The target was Phenylacetic acid degradation B.

Target sequence: MTTQLLLRYDSFDQGAHDSHAEDRANAGLTQLQMWREGTGTRWVLFDVNDVARAKAWVDKETGLGHGPAASHMLETA

Starting binder: SRSEIALQANRLARRFARAGDARGVARVARRLLERGFSPPHVDHMVDYADQSGPNEEKIEFYRELRDHLAGDPRATVLIRYITRAIRRLEAQ

This is the structural model for those sequences.
Amino acid sequence: MTTQLLLRYDSFDQGAHDSHAEDRANAGLTQLQMWREGTGTRWVLFDVNDVARAKAWVDKETGLGHGPAASHMLETA
Amino acid sequence: SRSEIALQANRLARRFARAGDARGVARVARRLLERGFSPPHVDHMVDYADQSGPNEEKIEFYRELRDHLAGDPRATVLIRYITRAIRRLEAQ
């Protein structure tokens, strides 16, 4: 059984995202895929090695003003 | 590339934070902002600085950052976070 985190961003800064790669790794996240939808929406899929740290990371991002518009913690069926 | 510069800057800022040097974090953030990096590139440095150093150095950094960000619509939430952080530190 594996856990994934799927995030939707309605505003996305690729450079800032790239600059935070180590913070995500420290939160147990490994980026698996990224998609563009329409003109501004970005979806990012992560493998999750630590659910509690991943949730804390999403909360911190949101508190700082650049968190996702939607967040889905998913398990392999 | 600009993304790599910001990545290395975040690494450096974390080193300063671990050493308790909030002024070092401030220098890194200032250099990025002066080079035209957007607020999302420096917002994690607010978190790093909050975990380190004397309160007066943290407040000094936060006030400087808020002044730099004033008027930037992308930084409204970050400015609010910073303002609350200053109030918490001043109450201690």

All structures and outcomes described here are predictions from a structural model and have not been verified by measurement.

## Variant 1: D47P and V77D

In the starting binder, the first baseline, D47 formed a salt bridge with the target's K60, and V77 packed against the target's G65. Binding was modelled for D47P with V77D, which hurt it. The variant could not be placed reliably on the target. Proline removes the charge pair and tends to disrupt a helix, so it may have contributed.

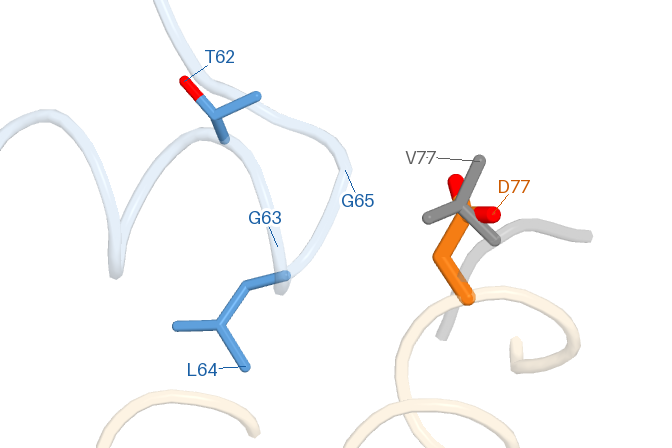
V77D near the target's L64 and G65, with the old side chain gray, the new one orange and target residues blue. Throughout, dashed lines are the polar contacts of just the one model drawn; some don't hold up in repeat predictions, and the text doesn't count them.

## Variant 2: D43S and V77Q

Binder D43 lay against the target's L64 and H66, hydrogen bonding to the latter, while V77 touched target G65. The predicted interaction benefited greatly from D43S with V77Q, and this became the baseline.

S43 kept the hydrogen bond and the L64 contact, and Q77 still met G65. Binder P40 now reached target H66, and binder H41 bonded to the backbone of target A16. A small, neutral serine may sit more comfortably beside leucine than a carboxylate does, though neither substitution was tested alone.

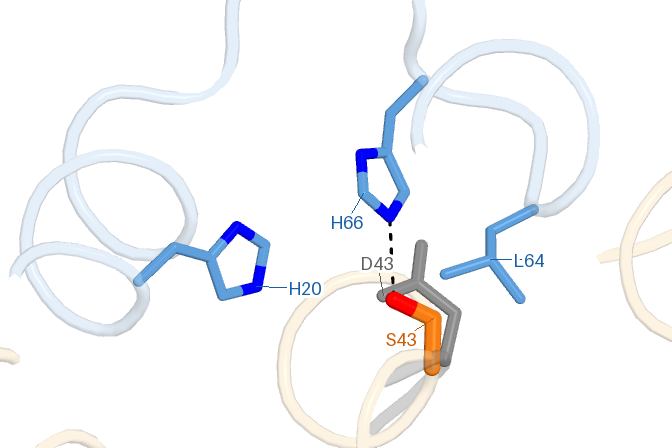
D43S with the target's H20, L64 and H66.

## Variant 3: R11A and H44W

Binder R11 paired with the target's E22. Binder H44 nestled among the target's H20, D23 and L64 and hydrogen bonded to its E61. The R11A and H44W changes seemed to hurt predicted binding badly. No dependable binding arrangement emerged. Alanine cannot form a salt bridge, and tryptophan may have been too bulky for the site.

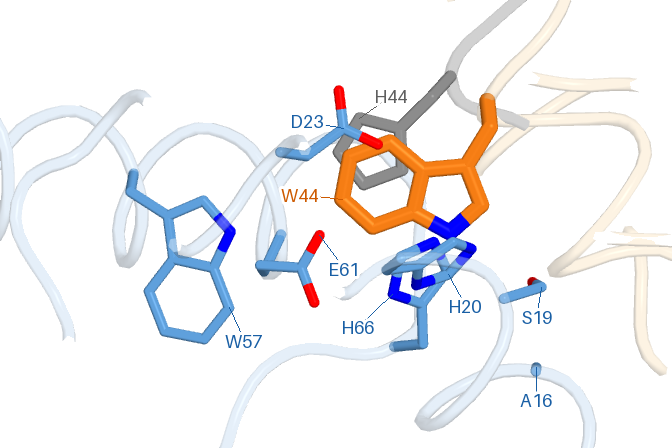
H44W overlaid on the baseline's pose, with the target's H20, D23, E61 and H66.

## Variant 4: R11H and H41A

Binder R11 supplied the salt bridge to target E22, while H41 covered the target's G15 and A16 and bonded to the A16 backbone. For the variant with R11H and H41A, predicted affinity fell far below the baseline. H11 offered E22 only a hydrogen bond, and A41 made no lasting contact. Glycine and alanine leave a helix surface exposed, and covering it probably takes a larger side chain.

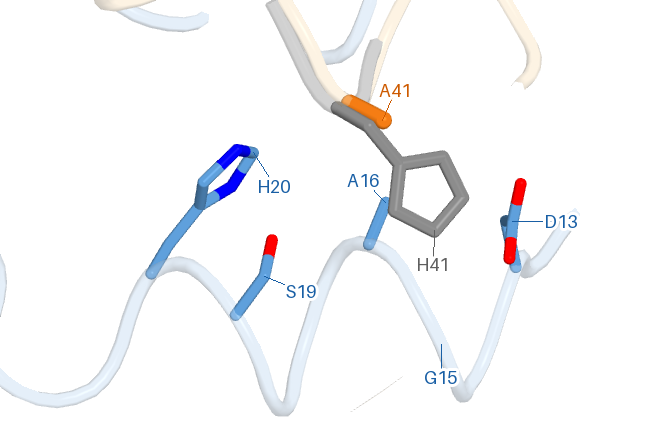
H41A with the target's G15, A16 and S19.

## Variant 5: A6L and L78Y

Binder A6 only grazed the target's S19, as L78 did the target's L64. A6L with L78Y made predicted binding much weaker. The model found no convincing placement. Both substitutions added bulk, so crowding was possible, but the original light contacts did not explain so large a loss.

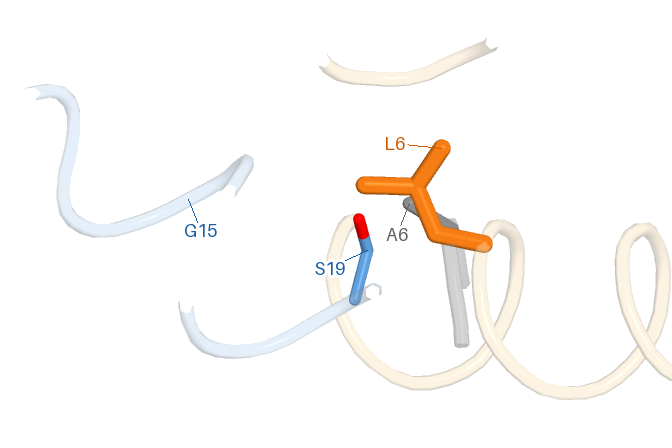
A6L with the target's G15 and S19.

## Variant 6: H44D and Y81R

Binder H44 sat by the target's D23 and E61, while Y81 hydrogen bonded to target K60 and lay on target G63 and L64. Modelling showed that H44D with Y81R hurt binding severely.

D44 gained a salt bridge to K60, but binder D47 lost its own. The new carboxylate also lay close to the acidic D23 and E61, where repulsion was likely. R81 scarcely reached the surface that the tyrosine ring had covered.

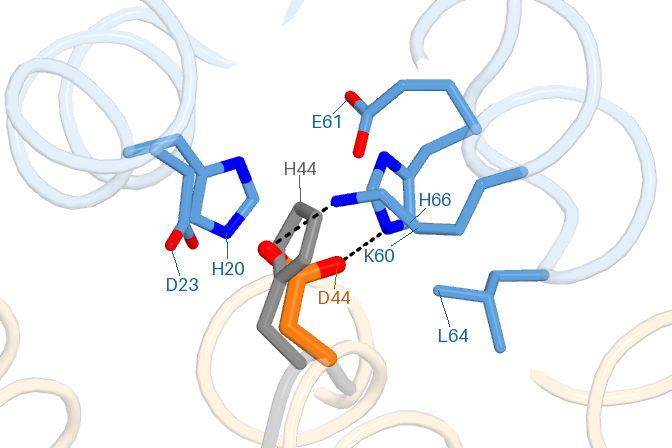
H44D with the target's D23, K60, E61 and H66.

## Variant 7: L7N and Y48T

Binder L7 brushed the target helix around S19, and Y48 both packed against and hydrogen bonded to target D23. The modelled interaction suffered heavily with L7N and Y48T. N7 settled against S19, but T48 lost touch with the target, and binder Y81 lost its bond to target K60. Threonine has a hydroxyl too, but probably lacked the reach to deliver it to D23.

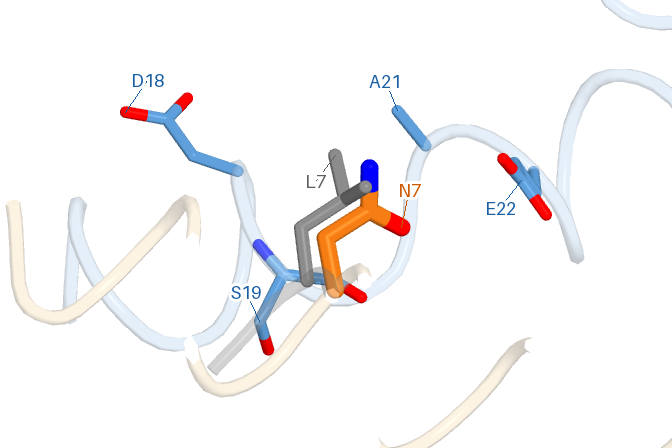
L7N with the target's D18, S19, A21 and E22.

## Variant 8: S3H and H41L

Binder S3 lightly touched the target's G15, D18 and S19, and H41 bonded to the backbone of target A16. The S3H and H41L changes seemed to do considerable harm to predicted binding. The complex had no trustworthy arrangement. Leucine's side chain cannot make histidine's hydrogen bond, although added bulk at binder position 3 could also have mattered.

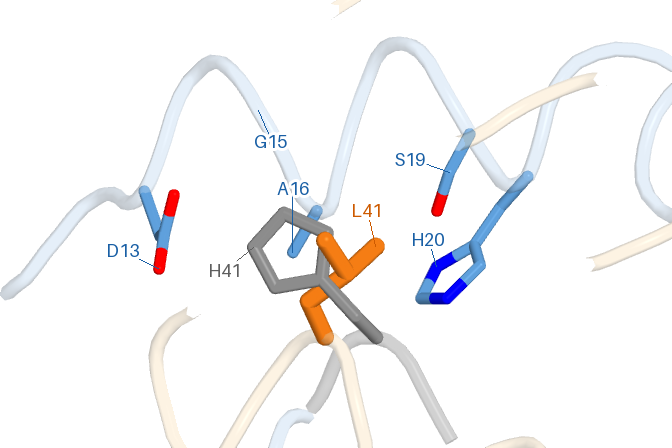
H41L with the target's G15, A16 and S19.

## Variant 9: S3D and R14K

Binder S3 lay near target D18, while R14 packed on target E22 and formed salt bridges with both it and target D23. With S3D and R14K, computed affinity dropped sharply from the baseline.

K14 kept the salt bridges but not the packing, and D3 placed a negative charge beside D18. Binder H41 also lost its backbone bond to target A16. Repulsion was a plausible cause, though lysine was not shown to be harmless.

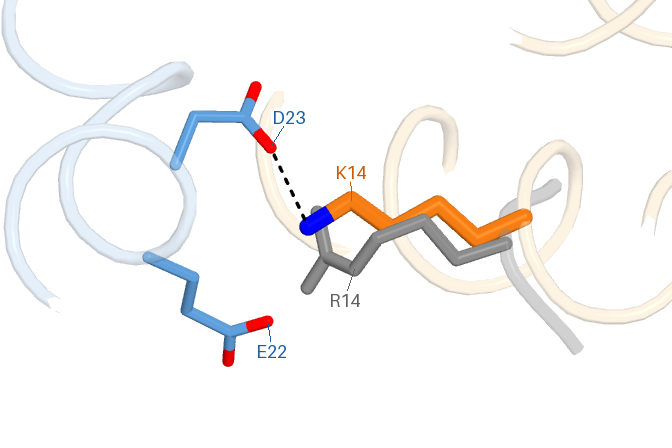
R14K with the target's E22 and D23.

## Variant 10: H41L and H44T

Binder H41 and H44 hydrogen bonded to the target's A16 backbone and E61, respectively, and both packed against the target. H41L with H44T made expected binding far weaker. The binder could not be docked with confidence. Replacing both polar rings probably removed packing and hydrogen bonding together.

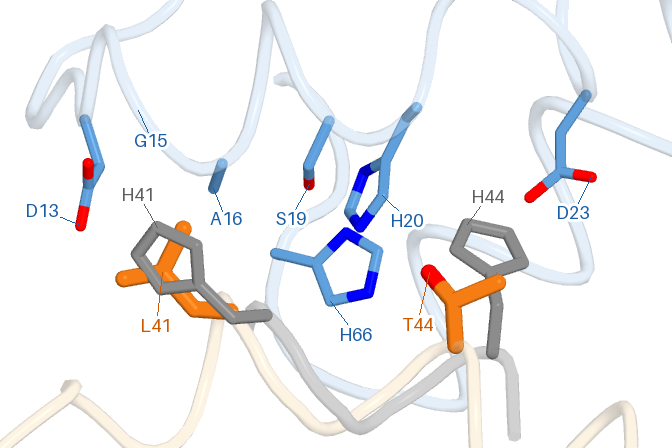
H44T and H41L with the target's G15, A16, H20 and D23.

## Variant 11: H41Y and R80K

Binder H41 rested on the target's G15 and A16, whereas R80 had no stable contact with the target. Binding was computed for H41Y with R80K, which helped it, and this variant became the baseline.

Y41 preserved the packing and the A16 backbone bond and extended onto target S19. Binder S3 and L78 now packed on target G15 and L64, respectively, though binder S38 lost a hydrogen bond to target D13. K80 stayed clear of the target. The larger polar ring was the likelier source of the gain, but it was not isolated.

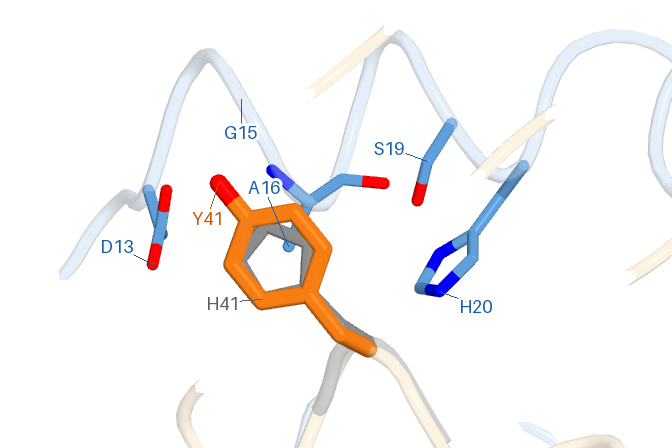
H41Y with the target's G15, A16 and S19.

## Variant 12: N10Q and Y41M

Binder N10 just skimmed target S19, while Y41 spanned the target's G15, A16 and S19. The predicted interaction suffered greatly from N10Q with Y41M. Q10 made only glancing contacts. M41 still covered G15 and A16, but lost S19 and the bond to the A16 backbone. Binder H44 and L78 also stopped packing on target L64, suggesting a shift across the interface.

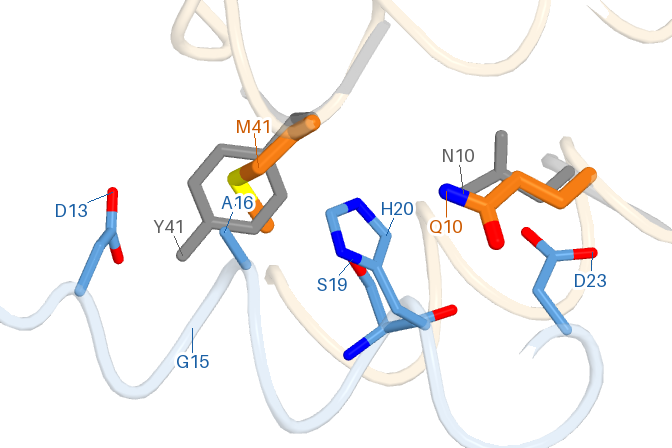
Y41M and N10Q with the target's G15, A16, S19, H20 and D23.

## Variant 13: R35A and Y41M

Binder R35 made no persistent target contact, and Y41 held the backbone bond to target A16. The R35A and Y41M changes seemed to hurt modelled binding. A35 also stayed off the target, while M41 again lacked that bond and the contact with target S19. This pointed toward the loss of tyrosine, for which a new bond from binder N10 to the S19 backbone apparently did not compensate.

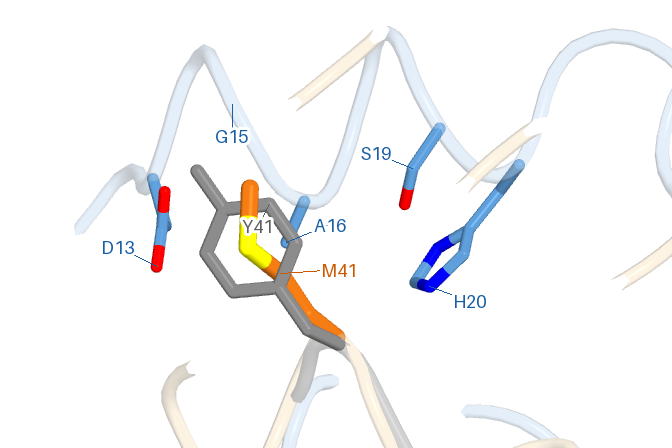
Y41M with the target's G15, A16 and S19.

## Variant 14: L7H and S38Y

Binder L7 packed on target S19, and S38, in a loop, was in faint contact with target D13. For the variant with L7H and S38Y, predicted affinity fell well below the baseline. H7 kept the S19 contact, Y38 packed against and hydrogen bonded to D13, and binder Y41 bonded to D13 too. These added contacts did not account for the decline.

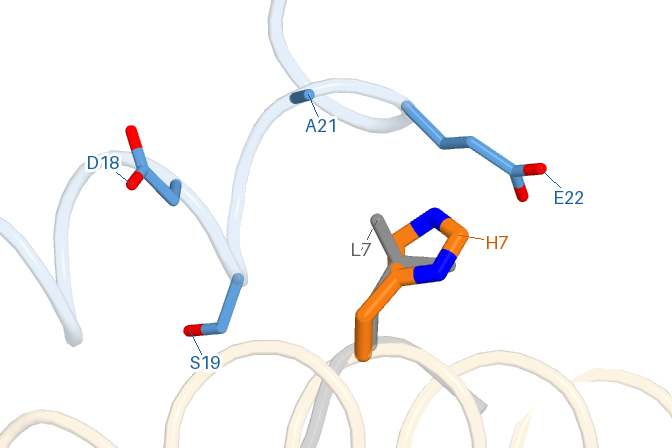
L7H with the target's D18, S19, A21 and E22.

## Variant 15: Y41M and Q77K

Binder Y41 covered the target's G15, A16 and S19, and Q77 lay against target G65. Y41M with Q77K made predicted binding weaker. K77 retained its contact, but M41 once more gave up S19 and the A16 backbone bond, and binder H44 and L78 came away from target L64. Methionine had now fared worse with three different partners, strengthening the case for a polar ring here.

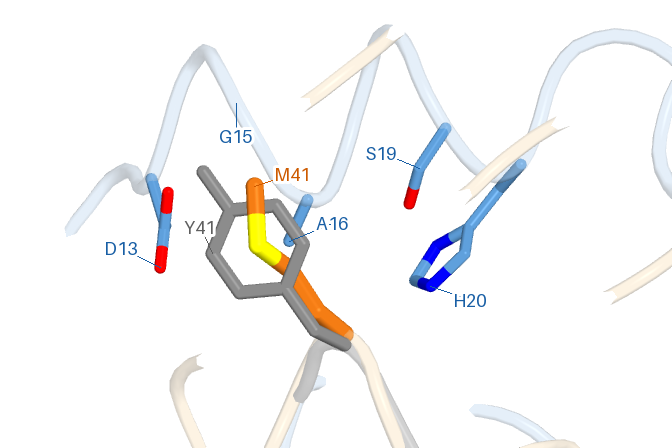
Y41M with the target's D13, G15, A16, S19 and H20.

## Variant 16: H44F and L78M

Binder H44 hydrogen bonded to target E61 and shared target L64 with binder L78. The computed interaction suffered markedly with H44F and L78M. M78 still packed on L64, but F44 merely grazed target D23, and binder R11 lost its salt bridge to target E22. A ring without hydrogen bonding groups probably suited this acidic site poorly.

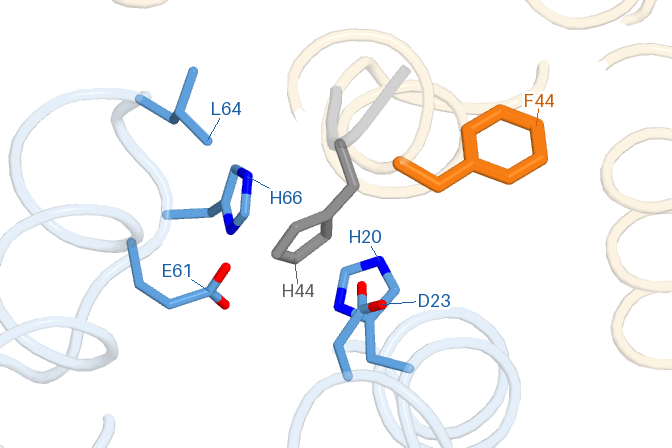
H44F with the target's H20, D23, E61 and L64.

## What this target wants

The best design was variant 11, carrying D43S, V77Q, H41Y and R80K. It had a confidently modelled interface and was predicted to bind far better than the start.

Final binder: SRSEIALQANRLARRFARAGDARGVARVARRLLERGFSPPYVSHMVDYADQSGPNEEKIEFYRELRDHLAGDPRATQLIKYITRAIRRLEAQ

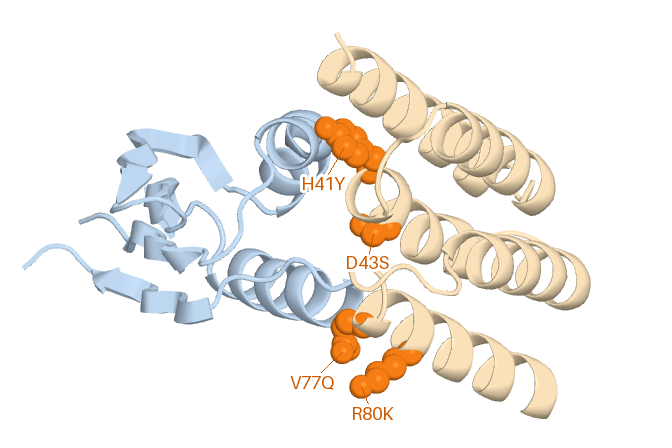
The final complex, with the target pale blue, the binder pale orange and side chains that differ from the start as orange spheres.

The predictions favored an interface centered on the binder's third helix. Position 41 suited a large polar ring, best tyrosine, covering the target's G15, A16 and S19 and bonding to its backbone. Position 43 suited a small, neutral hydrogen bonding partner for target H66. Histidine at 44 fitted among the target's H20, D23, E61 and L64, and every variant replacing it fared far worse. Binder D47 paired with target K60, and binder Y48 reached target D23.

On one flank, the favored design matched binder R11 and R14 to the target's acidic E22 and D23. On the other, binder Q77, L78 and Y81 covered the target's G63 to G65, with Y81 also bonding to target K60.

The predictions argued against acidic side chains at binder positions 3 and 44, nonpolar replacements at 41 and 44, a short side chain at 48 and proline at 47. Added contacts alone, such as those to target D13, did not ensure better predicted binding. Because substitutions always came in pairs, these preferences remained inferences, best supported at positions 41 and 44.